Scientist: What is the target, and where does the binder sit?

Colleague: It is uL13, a protein of the large ribosomal subunit, from bacteria of the candidate phyla. The binder, a nanobody, sits against helices, a strand and a loop near its C-terminus. All structures and binding outcomes here are computer predictions, not measurements.

Scientist: The target sequence is MTKQKQKPRQTFKIDAKGRILGRLAVEIANILRGKNKVEYVPNLDVGDSVLIYNVKDIVFTGRKLLQKKYYRHSTYPGGLKIETLKDVFFKNPGKVLFKAVSGMIPDNKLKNHMLKRLIIFPGEYDGQ

The starting nanobody, numbered sequentially rather than by an antibody scheme, is EVQLVESGGGLVQAGGSLRLSCVASGITVSDYAMAWYRQPPGNERDWVATIYDDLTNYADSVKGRFTVSRDNAKNTLYLQMNSLEPEDTATYYCWDQPHDIWGQGTLVTVSS

Backbone model:
Amino acid sequence: MTKQKQKPRQTFKIDAKGRILGRLAVEIANILRGKNKVEYVPNLDVGDSVLIYNVKDIVFTGRKLLQKKYYRHSTYPGGLKIETLKDVFFKNPGKVLFKAVSGMIPDNKLKNHMLKRLIIFPGEYDGQ
Amino acid sequence: EVQLVESGGGLVQAGGSLRLSCVASGITVSDYAMAWYRQPPGNERDWVATIYDDLTNYADSVKGRFTVSRDNAKNTLYLQMNSLEPEDTATYYCWDQPHDIWGQGTLVTVSS
Repeated sequence: MTKQKQKPRQTFKIDAKGRILGRLAVEIANILRGKNKVEYVPNLDVGDSVLIYNVKDIVFTGRKLLQKKYYRHSTYPGGLKIETLKDVFFKNPGKVLFKAVSGMIPDNKLKNHMLKRLIIFPGEYDGQ
Repeated sequence: EVQLVESGGGLVQAGGSLRLSCVASGITVSDYAMAWYRQPPGNERDWVATIYDDLTNYADSVKGRFTVSRDNAKNTLYLQMNSLEPEDTATYYCWDQPHDIWGQGTLVTVSS
């Protein structure tokens, strides 16, 4: 069997329970971008995968963050939706984390590849 | 354009089983984290299960009873639901994380 030439990426497994959203999102973004790696070059995607679990148990510090308005533009005419971060998190905690991480990755052609490697498990993870 | 179509819902007695399907088009399900959510009548959507590659994650309330899987050849996500309880009554949705796309939902009713 011919040996694969691709260099495998690592998967970092992070417990989000008790973690503060903003600091956690920065840590995840750095791993996805590969900024902590010796071989880091901005135009090459050398980052790793991140599996983040217990995302429903992320801690928010400060009342202002929970009251932050989360705006969506619907394609439906007159369809601006206004939701608090608290409401969006209750409905879909993974979406909140995903958007926080996405906002910390520079908009370039590598961004979508990096975000594909962000795996979000809202609940407990029993694996290694 | 990405579309997700759920099916397999219906009426079942407590203790029974159902298998839900989510057929995807416009994406390859094996490339992404995919999830099942459910919305009980009059309540918000709750997370049920997530699958990425060979890794799975389940809500505590369904762990041991539900199994998420996929068939890459059919581009289809499955939810096998066993030992169903009345509290499992909900509309079940599949969700594509990177595109934030939901299916239309399939209703599951579990009678006591």

Each step edits the current lead and is compared with it. What about tyrosine in place of the binder's Leu55, in CDR2, which rests against target Phe121?

Colleague: Predicted binding is weaker. The model finds no reliable pose, so the cause is uncertain, but the ring may lack room in these surroundings.

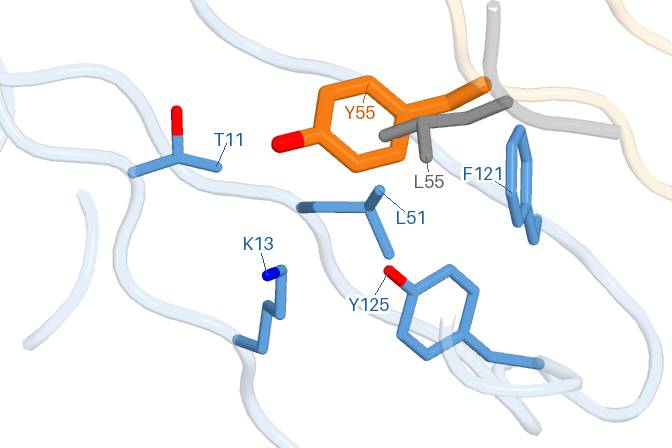
Tyrosine in place of Leu55 near target Lys13 and Phe121, with the old side chain gray, the new one orange and target residues blue. These views use one predicted model apiece and draw its polar contacts as dashes; a bond that most other predictions lack is treated as absent in the text.

Scientist: Gln97 in CDR3 touches target Phe98 and Ile120 and hydrogen-bonds to the backbone of Leu118. How does lysine do in its place?

Colleague: It weakens predicted binding and leaves the pose uncertain. A neutral amide probably suits a backbone partner among hydrophobic residues better than a charge does.

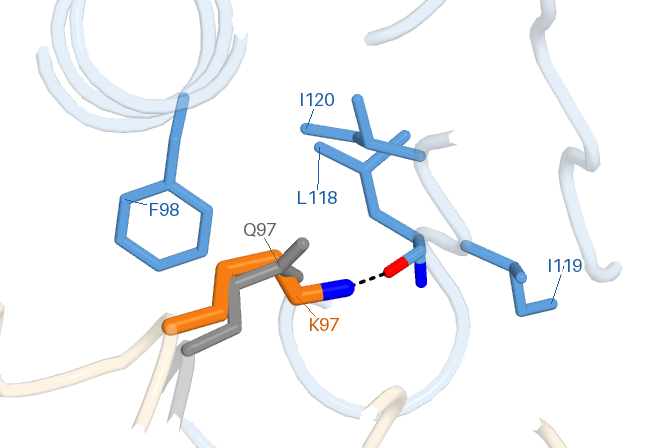
Lysine in place of Gln97, with target Phe98, Leu118 and Ile120.

Scientist: And lysine in place of Thr50, a CDR2 residue against target Phe121?

Colleague: Binding is predicted to be weaker, with no dependable pose. A long, charged chain may fit poorly beside that ring.

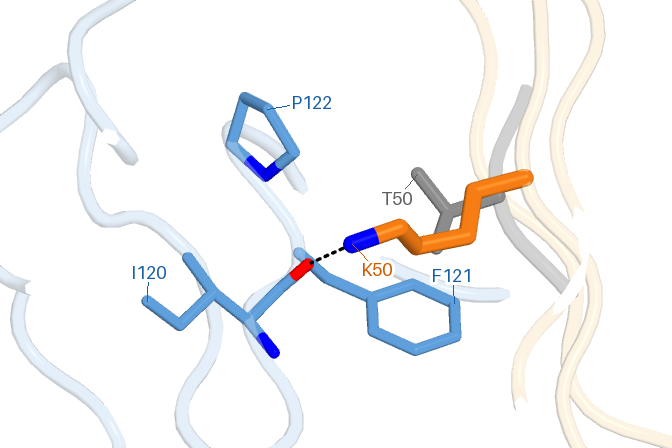
Lysine in place of Thr50, with target Ile120, Phe121 and Pro122.

Scientist: What about phenylalanine in place of Thr50, facing the same target ring?

Colleague: That also gives weaker predicted binding and an unsettled pose. Two rings can pack well, but perhaps there is too little space here.

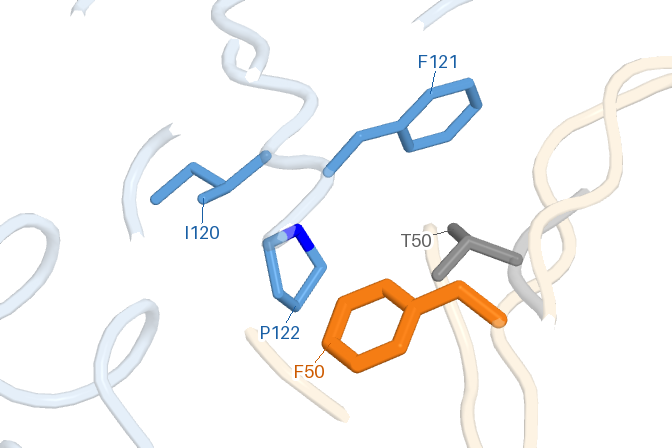
Phenylalanine in place of Thr50, with target Ile120, Phe121 and Pro122.

Scientist: Tyr52 in CDR2 lies against target Ile119. What does methionine do in its place?

Colleague: The prediction is for weaker binding. Methionine is flexible and hydrophobic, but no trustworthy pose shows why it falls short.

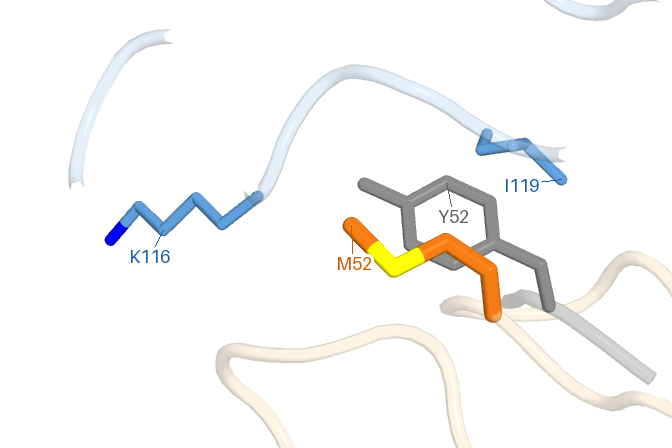
Methionine in place of Tyr52, with target Lys116 and Ile119.

Scientist: And phenylalanine in place of Tyr52, keeping a ring for target Ile119?

Colleague: Predicted binding comes out weaker, and the placement is uncertain. Only the hydroxyl is lost, and the original contacts don't explain why that matters.

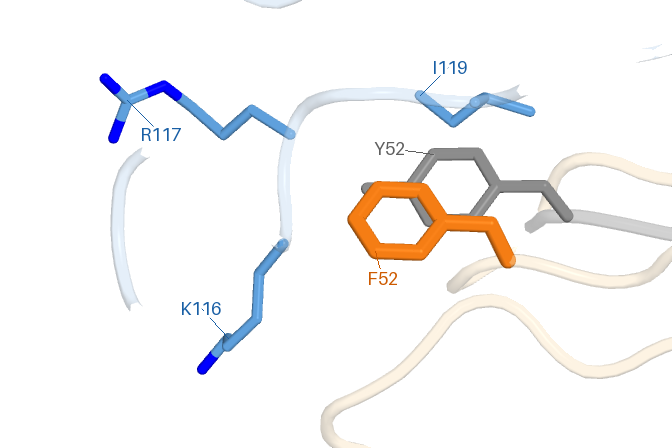
Phenylalanine in place of Tyr52, with target Lys116, Arg117 and Ile119.

Scientist: How about tryptophan in place of Leu55, next to target Phe121?

Colleague: Weaker binding is predicted, without a firm pose. Like tyrosine, it may be too bulky for the loop as it stands.

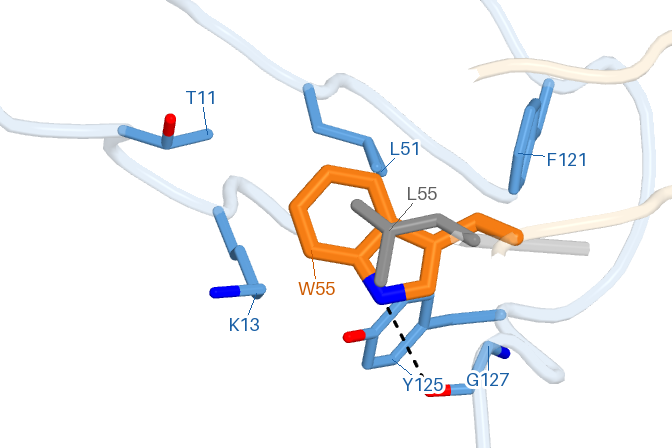
Tryptophan in place of Leu55, with target Lys13, Leu51 and Phe121.

Scientist: What if alanine stands in place of Thr50, trimming the side chain that meets target Phe121?

Colleague: Predicted binding is weaker and the pose unclear. Since both larger and smaller residues lose, threonine's compact, branched shape may be a close fit. The starting design remains the current lead.

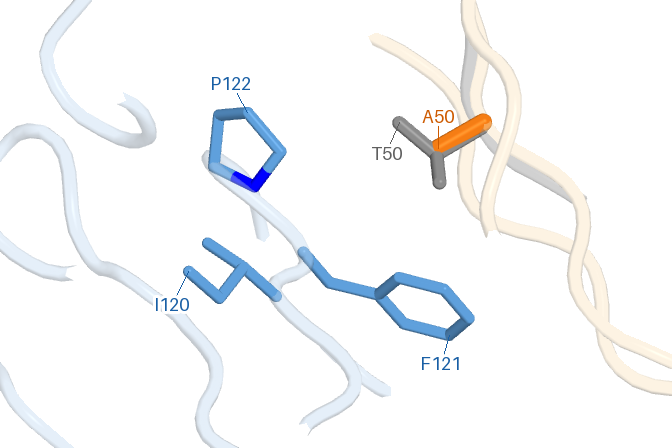
Alanine in place of Thr50, with target Ile120, Phe121 and Pro122.

Scientist: The binder's Pro98, in CDR3, only grazes the target's Phe98. What happens with phenylalanine in place of Pro98?

Colleague: Predicted binding is much stronger, and this becomes the current lead. The new ring lies against target Asn112, Leu115 and Lys116. It probably covers helical surface that proline cannot reach, including the leucine and the hydrocarbon stem of the lysine.

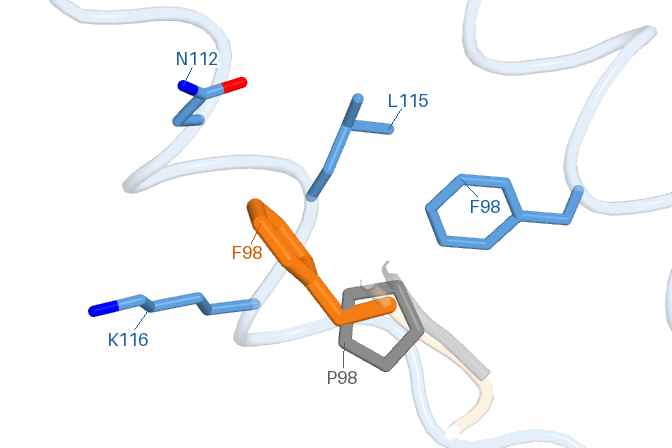
Phenylalanine in place of Pro98, with target Phe98, Asn112, Leu115 and Lys116.

Scientist: Now take isoleucine in place of Tyr52, isoleucine in place of Leu55 and leucine in place of Asn57. Tyr52 touches target Ile119, and Leu55 touches Phe121. Asn57, also in CDR2, meets target Phe121 and Gly123 and hydrogen-bonds to the backbone of Gly123 and Glu124. How do they fare together?

Colleague: Binding is predicted to be much weaker, with no reliable pose. Leucine's side chain cannot make asparagine's hydrogen bonds, which may contribute, but the three effects can't be separated.

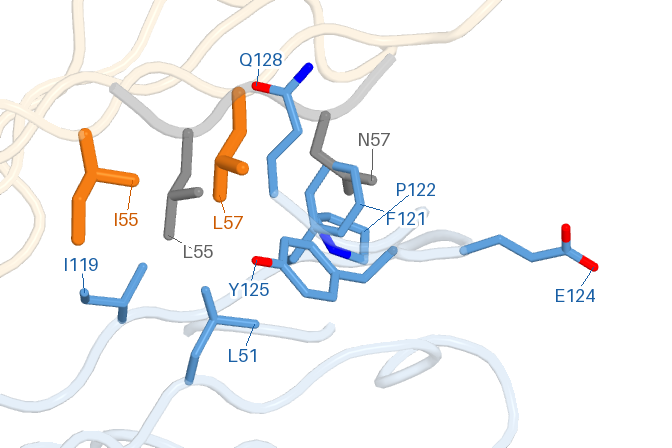
Leucine in place of Asn57 and isoleucine in place of Leu55, with target Ile119, Phe121 and Glu124.

Scientist: Thr56 in CDR2 just brushes target Phe121. What about glutamate in its place?

Colleague: Predicted binding is essentially unchanged, so threonine stays. Glutamate makes the same marginal contact, suggesting that this side chain contributes little.

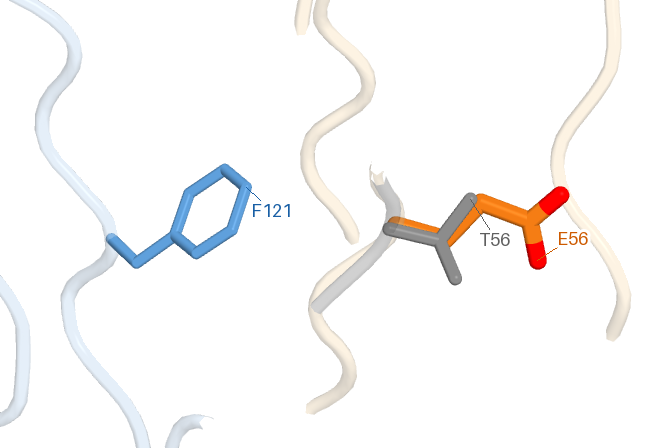
Glutamate in place of Thr56, with target Phe121.

Scientist: And tryptophan in place of the binder's Phe98, which lies on target Asn112, Leu115 and Lys116?

Colleague: That makes predicted binding far weaker. Tryptophan keeps those contacts and also reaches the target's Phe98, so the contacts don't explain the loss. The larger ring may fit awkwardly.

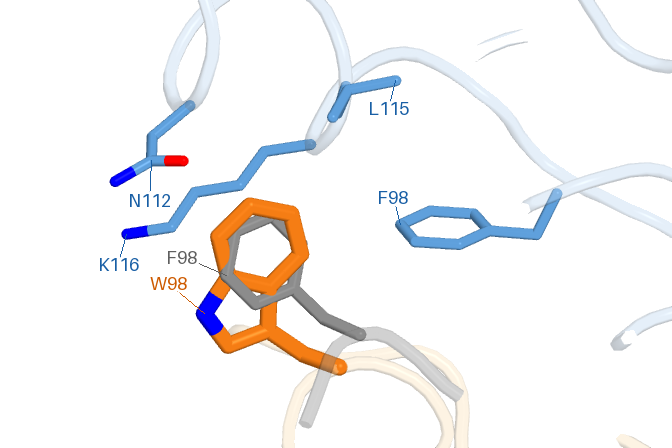
Tryptophan in place of binder Phe98, with target Phe98, Asn112, Leu115 and Lys116.

Scientist: What about glycine in place of Tyr52, removing the side chain that rests on target Ile119?

Colleague: Predicted binding is stronger, and the edit joins Phe98 in the current lead. Gly52 hardly reaches target Ile119 and Phe121, but the binder's Asp53 now settles against Ile119. Glycine may let the loop adjust in a way that the bulkier methionine and phenylalanine would not, though those were tried in the starting design.

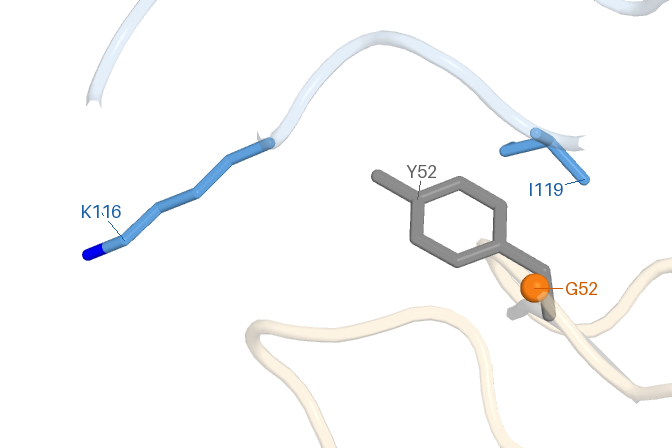
Glycine in place of Tyr52, with target Lys116 and Ile119.

Scientist: Next come threonine in place of Asp31, phenylalanine in place of Leu55 and isoleucine in place of Asn57. Asp31, in CDR1, skims target Lys116. Leu55 and Asn57 both touch target Phe121, and Asn57 has its bonds to the target backbone. What results?

Colleague: Much weaker predicted binding, and no dependable pose. Losing Asn57's amide is again a possible cause, but either other edit could be responsible.

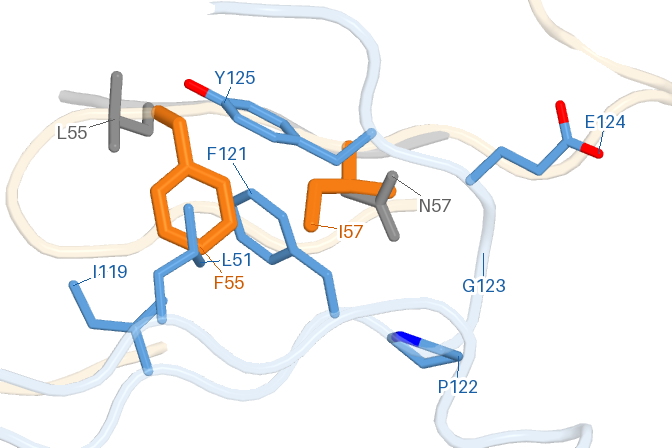
Isoleucine in place of Asn57 and phenylalanine in place of Leu55, laid onto the earlier design's pose, with target Ile119, Phe121 and Glu124.

Scientist: Consider methionine in place of Asp31, arginine in place of Asn57 and tryptophan in place of the binder's Phe98. Asp31 skims target Lys116, Asn57 bonds to the backbone of target Gly123 and Glu124, and the ring touches target Phe98, Asn112, Leu115 and Lys116. How does that combination do?

Colleague: Predicted binding is far weaker, with the placement uncertain. Tryptophan alone is costly in the earlier step, so this says little about the other two edits.

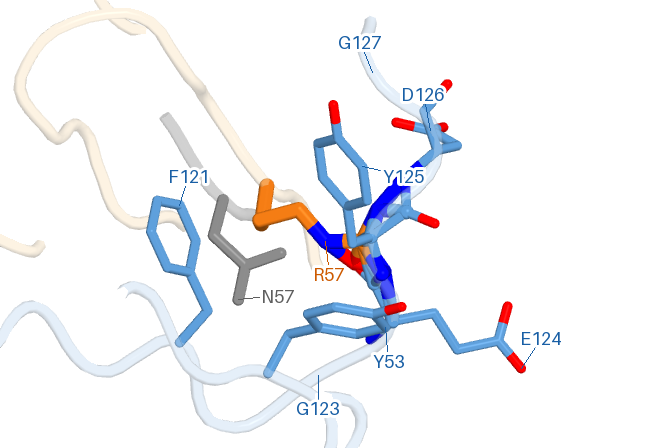
Arginine in place of Asn57, with target Phe121, Gly123, Glu124 and Tyr125.

Scientist: What about threonine in place of Ala33, isoleucine in place of Met34 and tyrosine in place of Leu55? The first two, in CDR1, have no lasting target contact, while Leu55 rests on target Phe121.

Colleague: Together they make predicted binding stronger, and all three enter the current lead. Tyr55 spreads across target Thr11, Lys13, Leu51, Ile119 and Phe121, a strand surface whose mix of polar and hydrophobic residues plausibly suits tyrosine. Thr33 lightly touches target Leu118 and Ile119, and Ile34 makes no consistent contact.

No single edit can take the credit. Tyrosine at 55 loses in the starting design, so its surroundings seem to matter. Gly52 may make room for it, although Phe98 and the CDR1 edits also differ.

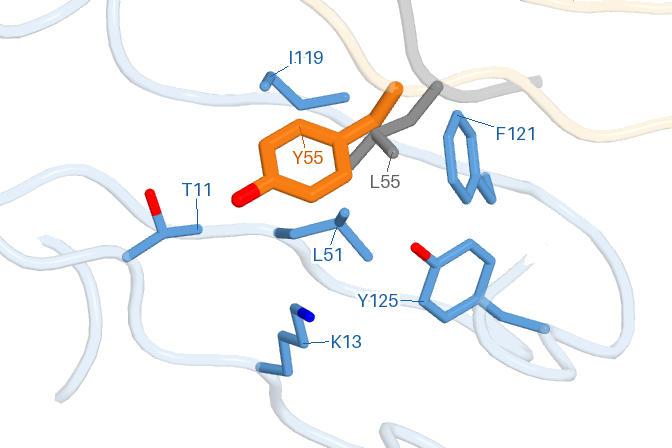
Tyrosine in place of Leu55, with target Thr11, Lys13, Leu51, Ile119 and Phe121.

Scientist: Asp100 in CDR3 lies against target Lys95 and forms a salt bridge with it. What does lysine do in its place?

Colleague: It leaves predicted binding much weaker, without a firm pose. Reversing the charge probably turns attraction to Lys95 into repulsion.

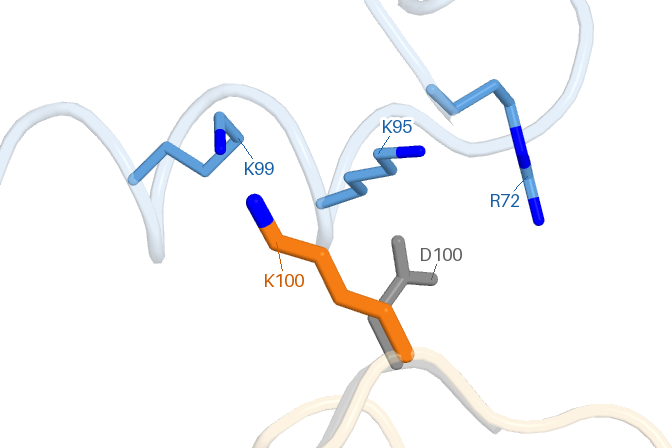
Lysine in place of Asp100, laid onto the earlier design's pose, with target Arg72, Lys95 and Lys99.

Scientist: And glutamate in place of Asp100, keeping the negative charge that pairs with target Lys95?

Colleague: Binding is predicted to be weaker. Glutamate forms a salt bridge with target Lys99 instead, and the Lys95 contact is lost. Length seems to matter as well as charge, and aspartate stays.

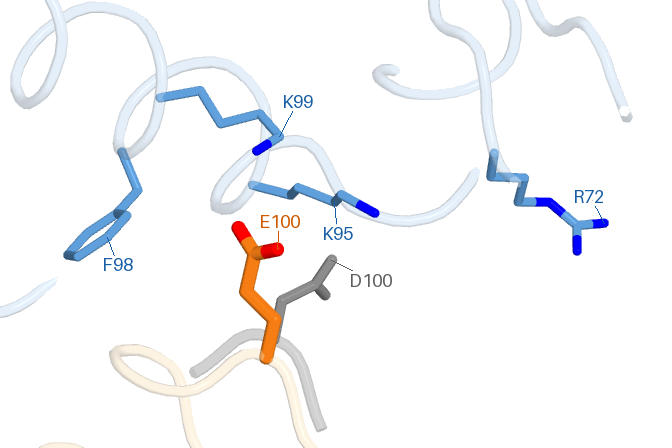
Glutamate in place of Asp100, with target Lys95, Phe98 and Lys99.

Scientist: In the current lead, Asp53 in CDR2 only grazes target Ile119. How about leucine in its place?

Colleague: Predicted binding stays about level, so the edit isn't kept. Leucine sits against target Ile119, and the binder's Tyr55 gains a hydrogen bond to target Thr11. The contacts don't explain why these additions bring no benefit.

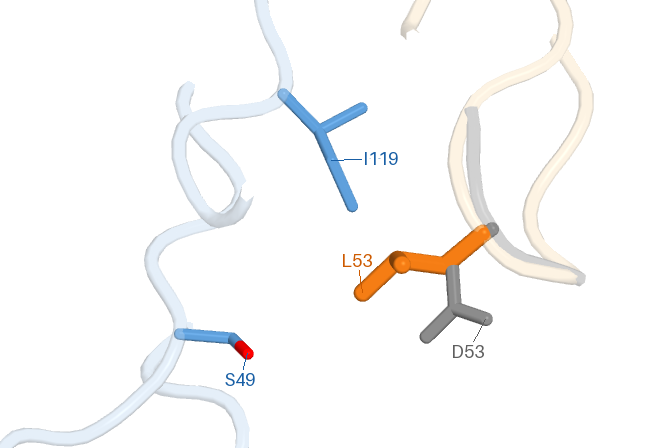
Leucine in place of Asp53, with target Ser49 and Ile119.

Scientist: Which design is best overall?

Colleague: The one carrying Thr33, Ile34, Gly52, Tyr55 and Phe98. Its predicted binding is much stronger than the starting design's, and its interface is modelled with confidence.

Its sequence is EVQLVESGGGLVQAGGSLRLSCVASGITVSDYTIAWYRQPPGNERDWVATIGDDYTNYADSVKGRFTVSRDNAKNTLYLQMNSLEPEDTATYYCWDQFHDIWGQGTLVTVSS

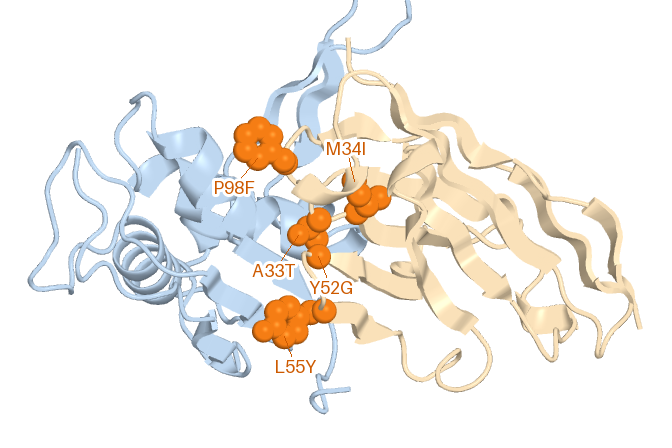
The final complex, with the target pale blue, the binder pale orange and side chains that differ from the start as orange spheres.

Scientist: So what does this target want from a binder?

Colleague: In CDR3, the predictions favor phenylalanine at 98 against the target's helical patch, glutamine at 97 bonding to the backbone of target Leu118, and aspartate at 100 paired with target Lys95. In CDR2, they favor compact threonine at 50 beside target Phe121, glycine at 52, and tyrosine at 55 across the strands, though that tyrosine gains only alongside other edits. Asparagine at 57 bonds to the backbone of target Glu124 and looks worth keeping, but is never changed alone.

The binder's Tyr32, Tyr37, Glu44, Trp47 and Trp95 complete the modelled interface and are untested, while positions 53 and 56 tolerate the edits tried. The predictions argue against lysine at 50, 97 or 100, phenylalanine or alanine at 50, tryptophan at 98 and glutamate at 100. They favor side chains of fitting size and charge, and extra contacts alone do not ensure stronger predicted binding.